The binder covers a patch of loops and short helical stretches on the nucleic acid/nucleotide deaminase of a polymorphic toxin system from Actinokineospora. Arginines and lysines dot this surface, among aromatic rings and small polar side chains.

The target sequence: MPDRRTSDGVRDKTTGHVHHDDWPAIGDRRDTPVVSGYHPRWSAVAEQGLIEVGLRKRNARFLSAHVEIQVAAMMIATGRREVELTINHRPCPDNAPYLGCGSALPRYLPTGYTLTIYGTTIDGQPTVLRAQGQR

The starting design, an 84-residue minibinder: QSIEYAIKLLKKLLKNAEEKGYNDEEFMFLLFLFMDEILKKEKKRNKPEVAEIIDIVKREVQKEYGFDDSDLEILFKAFLEDDD

Here is the predicted structure of the unmutated complex.
């Protein structure tokens, strides 16, 4: 499991490893993990897509930097209907009026798309979130 | 009510989050919620006032936690835009 913590006051980036035989690399590097933070391609695509399915603009901006959301954008762009993703933390929760990844992913992913996310709690316990598209 | 008091509370929240082992997405979520709460309480804030608050919060967070400046800038600029 990836390390969730840092000792130097620098916050560890969330990283995700996609488990798919022919997963296209983000950018031009195939084996690079997906890293949290606003990605000029995938976060921009995801932000717009989240707005189109009805999320508030600030919610879409916030979620678009997340690993799970970047991966969902890549799934849609490449037609990859079933993807498994391992991340080094838990998916972000809802906090009204803002949706977290678990609520946003089914709205964003089209019907027939499933993203399964294996995460880790702060105590090291495994988590599973299965997001089935309902767009 | 003052921005100085709000910054004190933010620093306490971030210190507790660090002790709990929050990662960058969890810290960014706390910053997002903090900004949302601050701006809800100020009913007629104009964009220069919001930009000033953003600048203050960015400086305090960057000073202590080493966040990526571009990620902070991109997220916080959403508070200068319409939420509709």
């Amino acid at each position: 499991m990836p390390d969730r913590r840092t000792s130097d006051g620098v916050r560890d980036k969330t990283t995700g490893h996609v488990h798919h035989d022919d997963w296209p690399a983000i950018g031009d590097r195939r084996d690079t993990p997906v890293v949290s933070g606003y990605h000029p391609r995938w976060s921009a695509v995801a932000e717009q897509g989240l707005i189109e399915v009805g999320l508030r603009k600030r919610n879409a901006r916030f979620l678009s930097a997340h690993v799970e959301i970047q991966v969902a954008a890549m799934m849609i762009a490449t037609g990859r209907r079933e993807v498994e993703l391992t991340i080094n933390h838990r998916p972000c929760p809802d906090n009204a009026p803002y949706l977290g990844c678990g609520s946003a992913l089914p709205r964003y992913l089209p019907t027939g798309y499933t993203l399964t996310i294996y995460g880790t709690t702060i105590d090291g316990q495994p988590t599973v979130l299965r997001a089935q598209g309902q767009r | 009510q003052s921005i100085e008091y709000a910054i004190k509370l933010l620093k306490k929240l971030l210190k507790n989050a660090e002790e709990k082992g929050y990662n960058d997405e969890e810290f960014m979520f706390l910053l997002f919620l903090f900004m949302d709460e601050i701006l809800k309480k100020e009913k007629k804030r104009n964009k220069p006032e919001v930009a000033e608050i953003i600048d203050i919060v960015k400086r305090e967070v960057q000073k202590e936690y080493g966040f990526d400046d571009s990620d902070l800038e991109i997220l916080f600029k959403a508070f200068l835009e319409d939420d509709d």

Every structure and binding outcome here is computed rather than measured. Each candidate is made from, and compared with, the best design so far, called the template.

## E18→D and F32→Y

What happens if E18→D shortens an acid in helix 1 while F32→Y adds a hydroxyl in helix 2? Predicted binding is much weaker. In the template, E18 forms a salt bridge with target R11, and F32 nestles among target R58, F62 and Y98. A hydroxyl may be costly to bury there, but the candidate cannot be placed reliably, so the cause stays open.

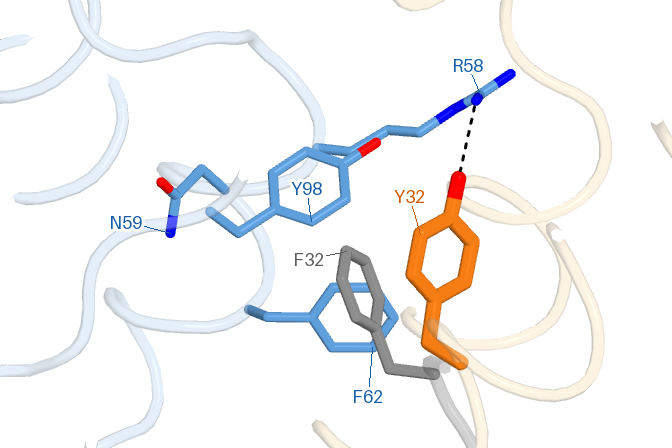
F32→Y near target R58, F62 and Y98, with the old side chain gray, the new one orange and target residues blue. Here and below, any dashes link polar atoms that lie close in one sampled model; only those that persist from model to model count as bonds in the text.

## E25→D and D84→N

How does the binder take E25→D in helix 2 with D84→N at its tail? Its predicted binding weakens sharply. E25 reaches target H89 and the backbone of target V67 with hydrogen bonds, while D84 only grazes target K57. A shorter acid might fall short of those partners, though no dependable model of the complex emerges to show it.

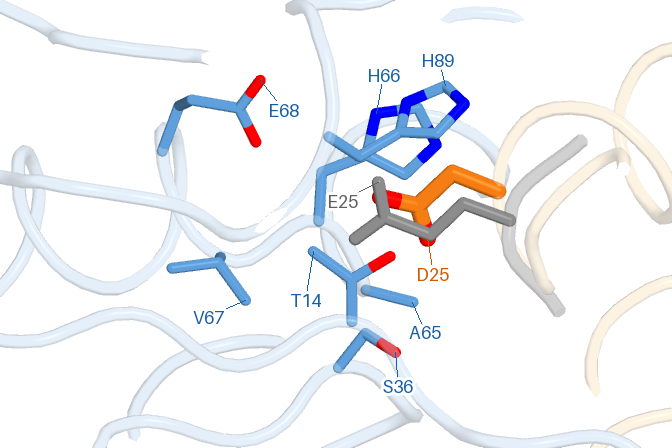
E25→D near target T14, S36, H66, V67 and H89.

## D24→Q and F29→G

What if helix 2 loses a charge through D24→Q and a ring through F29→G? Predicted binding is stronger, and this becomes the template. D24 hydrogen-bonds to target T14 and S36; Q24 instead bonds to the target backbone at V10, R11 and D12. G29 largely gives up the ring's contacts with target F62 and N95. Binder E25 now bonds to target T14 and escapes the like charge of target E68. This rearrangement may explain the gain, but neither mutation can be credited alone.

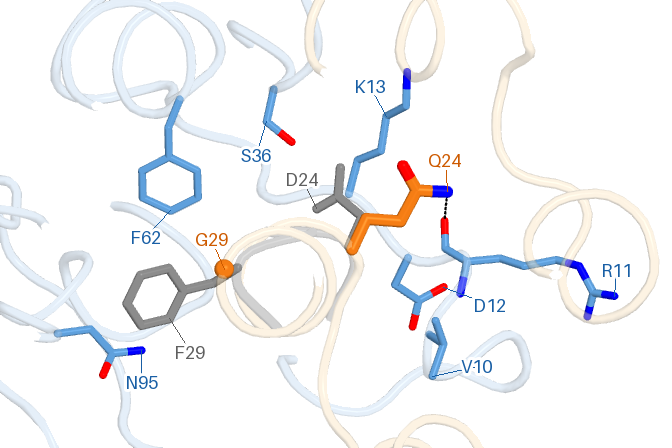
D24→Q and F29→G with target V10, R11, D12, S36, F62 and N95.

## L33→I and F79→W

What follows from L33→I in helix 2 and F79→W in helix 4? Binding is predicted to be far weaker. L33 rests against target N95 and Y98, whereas isoleucine, branching nearer the backbone, keeps only N95. W79 stays against target R58 and adds a backbone hydrogen bond to it. These modest changes hardly explain so large a loss.

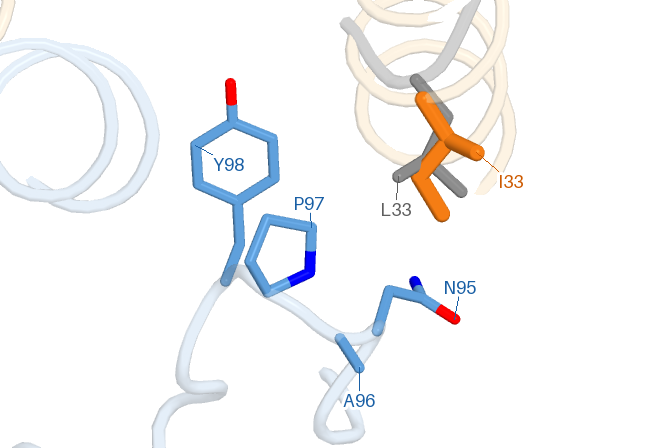
L33→I beside the target loop from N95 to Y98.

## E26→Y and F79→Y

How do tyrosines fare, with E26→Y in helix 2 and F79→Y in helix 4? They give weaker predicted binding. E26 has a salt bridge to target R90 and a hydrogen bond to target H89. Y26 lies against both, and against target C92 and P93, but makes neither bond. Y79 still touches target R58, so the missing charge is a plausible cause.

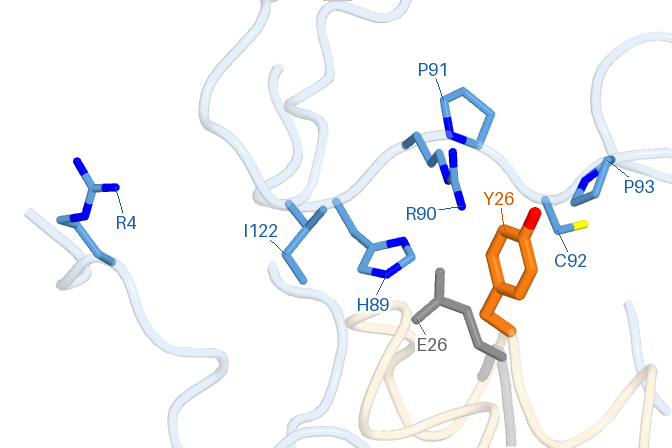
E26→Y near target H89, R90, C92 and P93.

## E26→Q and F79→Y

And if E26→Q, which preserves the side chain's size, accompanies F79→Y? Predicted binding is again weaker. Q26 bonds to the backbone of target R90 and touches target C92, but the salt bridge is gone. Y79 remains on target R58, while binder D83 loses its pairing with target R56. Charge at position 26 may matter, although F79→Y could contribute to both losses.

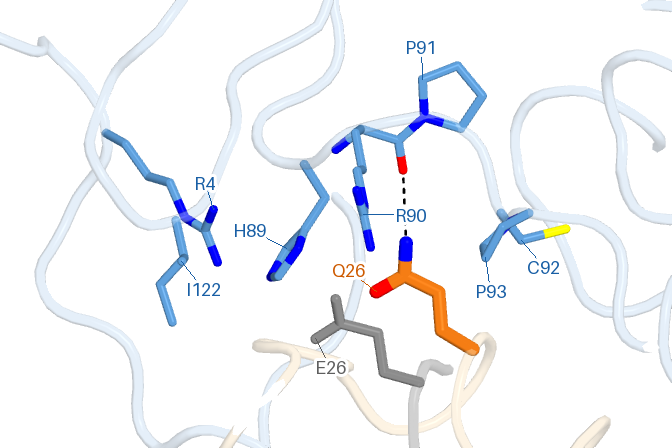
E26→Q near target H89, R90 and C92.

## F32→M and L33→A

What do F32→M and L33→A do to the middle of helix 2? They make predicted binding much weaker. M32 keeps the ring's partners, target F62 and Y98, and adds target R58, but A33 scarcely reaches target N95 and Y98, where leucine sits. A flexible chain and a methyl group probably fill this aromatic region poorly.

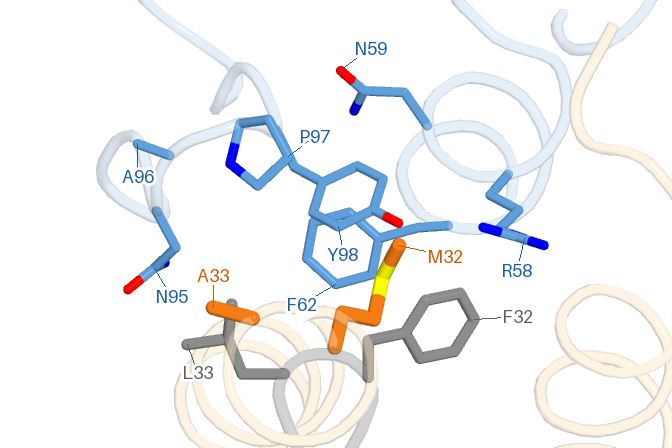
F32→M and L33→A with target R58, F62, N95 and Y98.

## A17→L and L75→S

Suppose A17→L adds bulk to helix 1 and L75→S removes it from helix 4: what then? Predicted binding is far weaker, and the binder finds no trustworthy placement. In the template, A17 brushes target V10 and L75 leans on target R61. Crowding at the former or lost hydrophobic contact at the latter could be responsible.

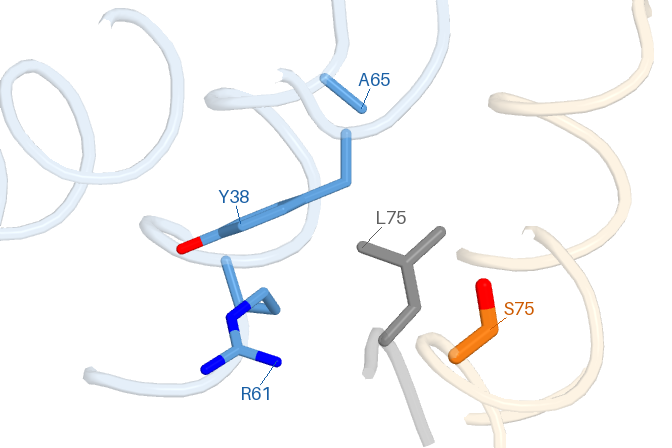
L75→S near target Y38, R61 and A65.

## N23→D and F32→H

What comes of N23→D, in the loop before helix 2, together with F32→H? The result is much weaker predicted binding. N23 hydrogen-bonds to target T14 and H89, and an aspartate side chain cannot donate such bonds. Histidine offers target F62 and Y98 a more polar ring than F32 does. Either could hurt, but the new complex is too uncertain to tell.

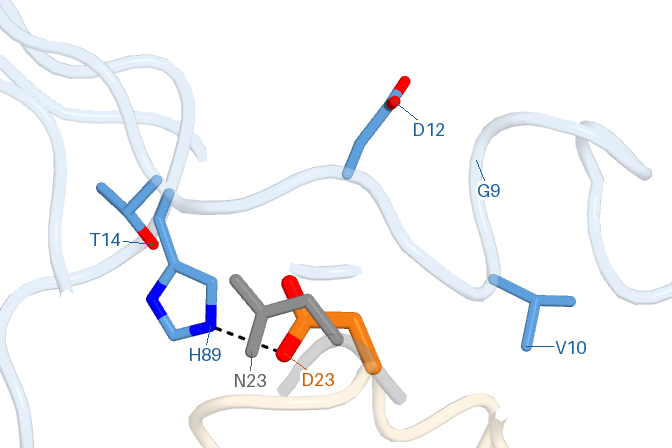
N23→D near target D12, T14 and H89.

## E25→D and I74→Y

How does E25→D behave alongside I74→Y in helix 4? Predicted binding is stronger, and both mutations enter the template. Y74 keeps isoleucine's contacts with target Y38 and R61, reaches target S43, and hydrogen-bonds to target E47 and S64. A ring tipped with a hydroxyl seems well suited to this partly polar site. D25 retains the bonds to target T14 and S36, so its earlier failure may reflect D84→N or the different template.

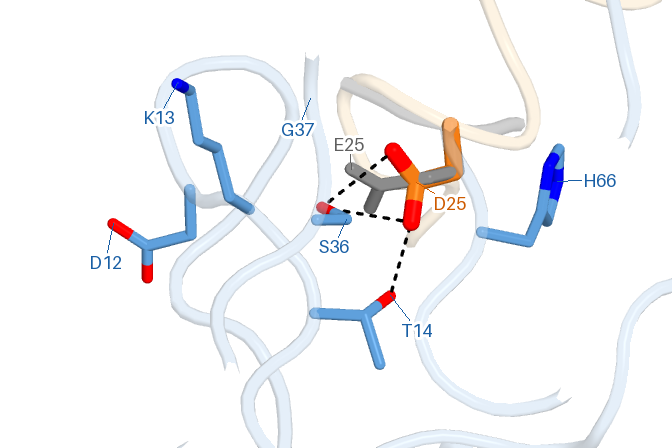
E25→D near target T14, S36 and H66.

## N23→P and Y65→F

What if N23→P stiffens the loop while Y65→F removes a hydroxyl from helix 3? Predicted binding becomes far weaker. Proline loses asparagine's hydrogen bond to target T14 and its contact with target H89. The binder shifts, taking position 65 from target V10 over to target F62, H66 and H89. Losing the loop's anchor may be what lets it move.

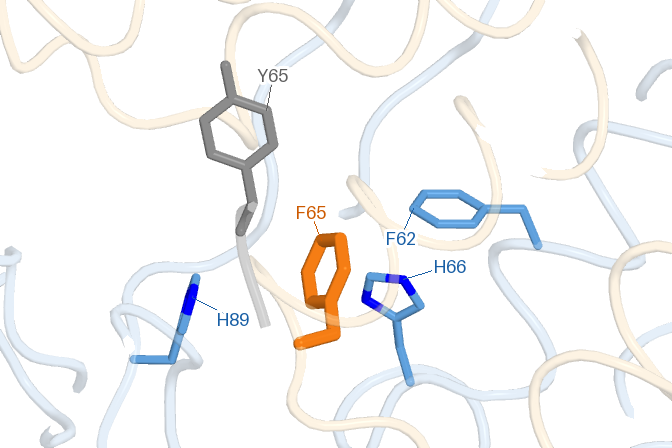
Y65→F near target F62, H66 and H89, with the old binder laid onto the new pose.

## G21→K and Y65→F

And when Y65→F is paired with the loop mutation G21→K? Predicted binding is about unchanged, and the template stays. K21 trades glycine's backbone bond to target H89 for contact with target I122, while F65 loosens its touch on target V10. Since Y65→F is tolerated here, proline looks the likelier cause of the previous loss.

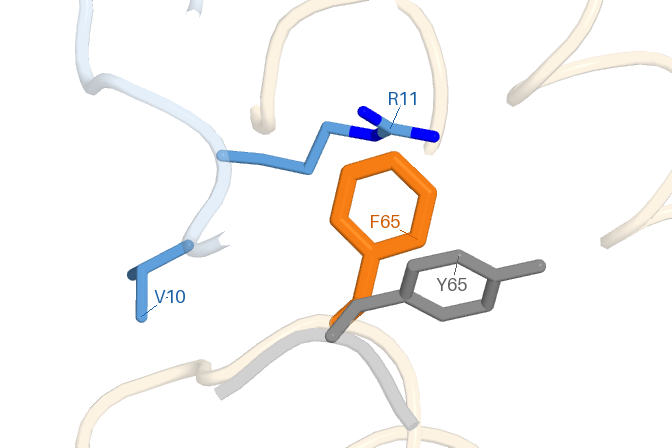
Y65→F beside target V10 and R11.

## Y22→F and L30→E

What is the effect of Y22→F in the loop and L30→E in helix 2? Predicted binding holds roughly level, so neither is kept. F22 preserves the backbone bond to target V10 and adds contact with target I122. E30 hydrogen-bonds to target N95, which leucine only skims. Binder Q24, however, lets go of target R11, perhaps cancelling these gains.

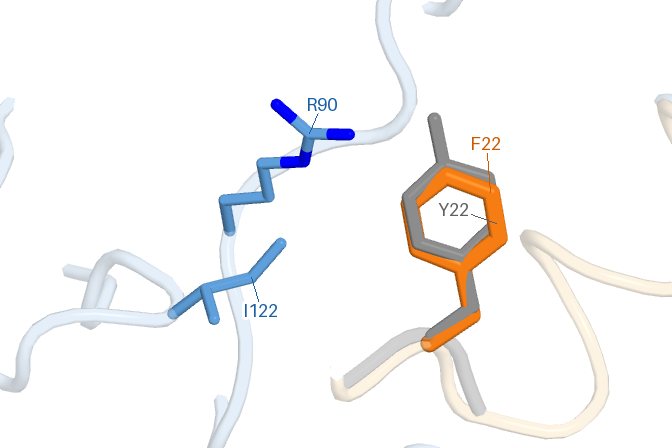
Y22→F near target R90 and I122.

## E18→Y and D36→S

Does it matter if E18→Y and D36→S remove acids from helices 1 and 2? Predicted binding hardly moves, and the template stands. Y18 touches target V10 as glutamate does. S36 stays against target Y98 but loses the hydrogen bond to it and the salt bridge to target R58. A new bridge from binder E26 to target R4 may compensate.

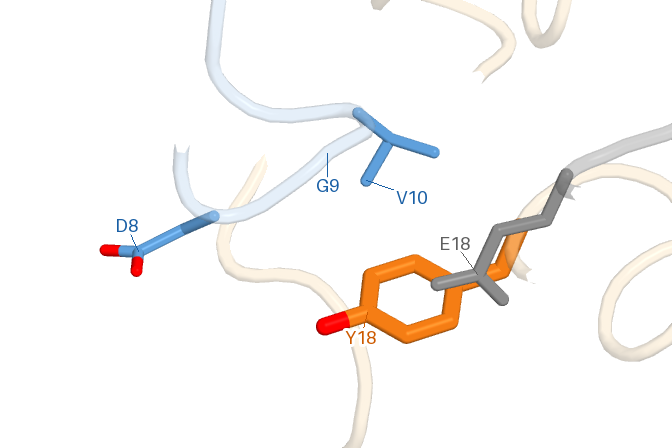
E18→Y beside target D8, G9 and V10.

## G21→K and Y22→M

What about changing loop neighbours together, G21→K and Y22→M? This candidate has stronger predicted binding and becomes the template. K21 gives up the bond to target H89 and lies against target V10 and I122, presumably using its hydrocarbon stem. The backbone bond at position 22 moves from target V10 to R11, and binder K20 gains one to target R90. G21→K brings no gain with Y65→F, so M22 or the pairing may be what counts.

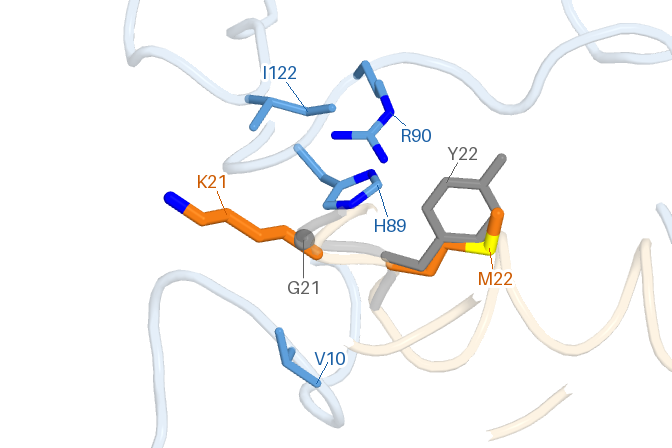
G21→K and Y22→M with target V10, H89, R90 and I122.

## I53→L and D82→E

How do I53→L in helix 3 and D82→E in the tail compare with the template? Predicted binding is essentially the same, and neither is retained. Position 53 has no lasting target contact in either form, and either acid at 82 merely grazes target K57. Binder D83 loses its salt bridge to target R56 without evident cost.

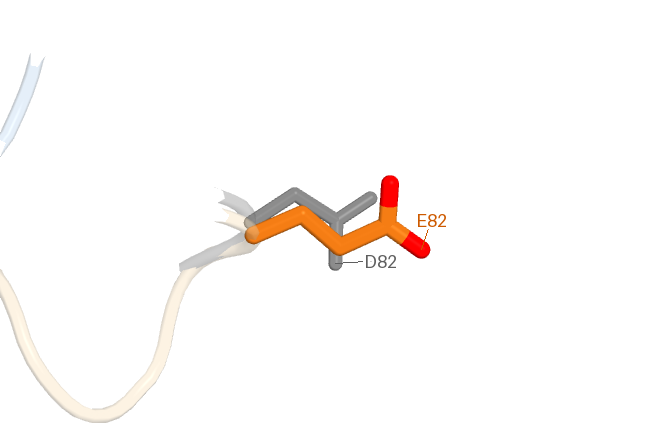
D82→E, with no target residue close enough to be drawn.

## F32→L and Y74→V

What happens when F32→L and Y74→V replace rings with aliphatic side chains? Predicted binding is weaker. L32 keeps target F62 and Y98 but loses target R58. V74 still meets target Y38 and R61, yet has no hydroxyl for target E47 and S64. Both losses may contribute.

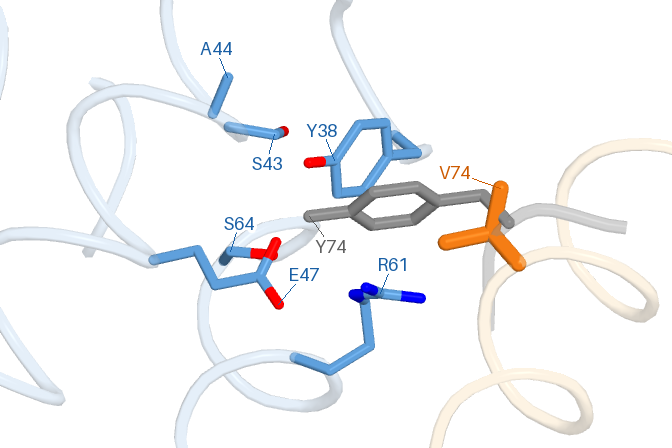
Y74→V near target Y38, S43, E47, R61 and S64.

## The design and its target

The best design comes from the G21→K and Y22→M candidate and also carries D24→Q, E25→D, F29→G and I74→Y. Its predicted binding is much stronger than that of the start, and its interface is modelled with confidence.

Its sequence: QSIEYAIKLLKKLLKNAEEKKMNQDEFMGLLFLFMDEILKKEKKRNKPEVAEIIDIVKREVQKEYGFDDSDLEYLFKAFLEDDD

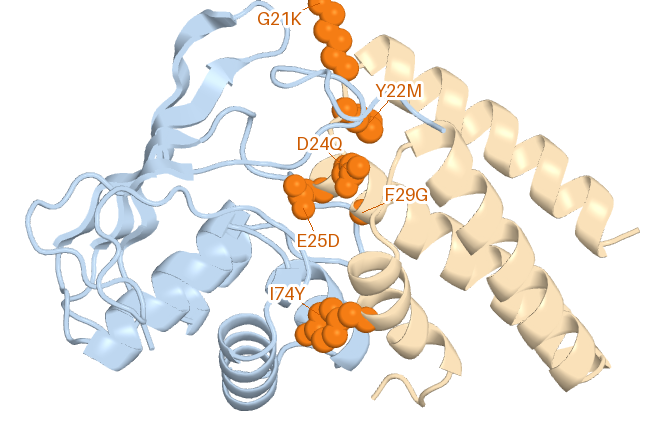
The final complex, with the target pale blue, the binder pale orange and side chains that differ from the start as orange spheres.

What does this target want? The mutations all come in pairs, so single-position preferences are inferences. The predictions favor a binder segment that follows the target backbone from V10 to T14: K21 and M22, then hydrogen-bonding side chains at N23, Q24 and D25, with no ring needed at 29. They favor an acid at binder position 26 facing target R90, and bulky hydrophobic F32 and L33 against the target patch of F62, N95 and Y98. At binder position 74 they favor tyrosine, which lies against target Y38 and R61 while bonding to target E47 and S64.

Binder positions 18, 30, 36, 53 and 82 appear tolerant of the changes tried. The predictions argue against proline or aspartate at 23, a neutral residue at 26, and serine at 75 or valine at 74. Every candidate that replaces binder F32, L33 or F79 also has weaker predicted binding.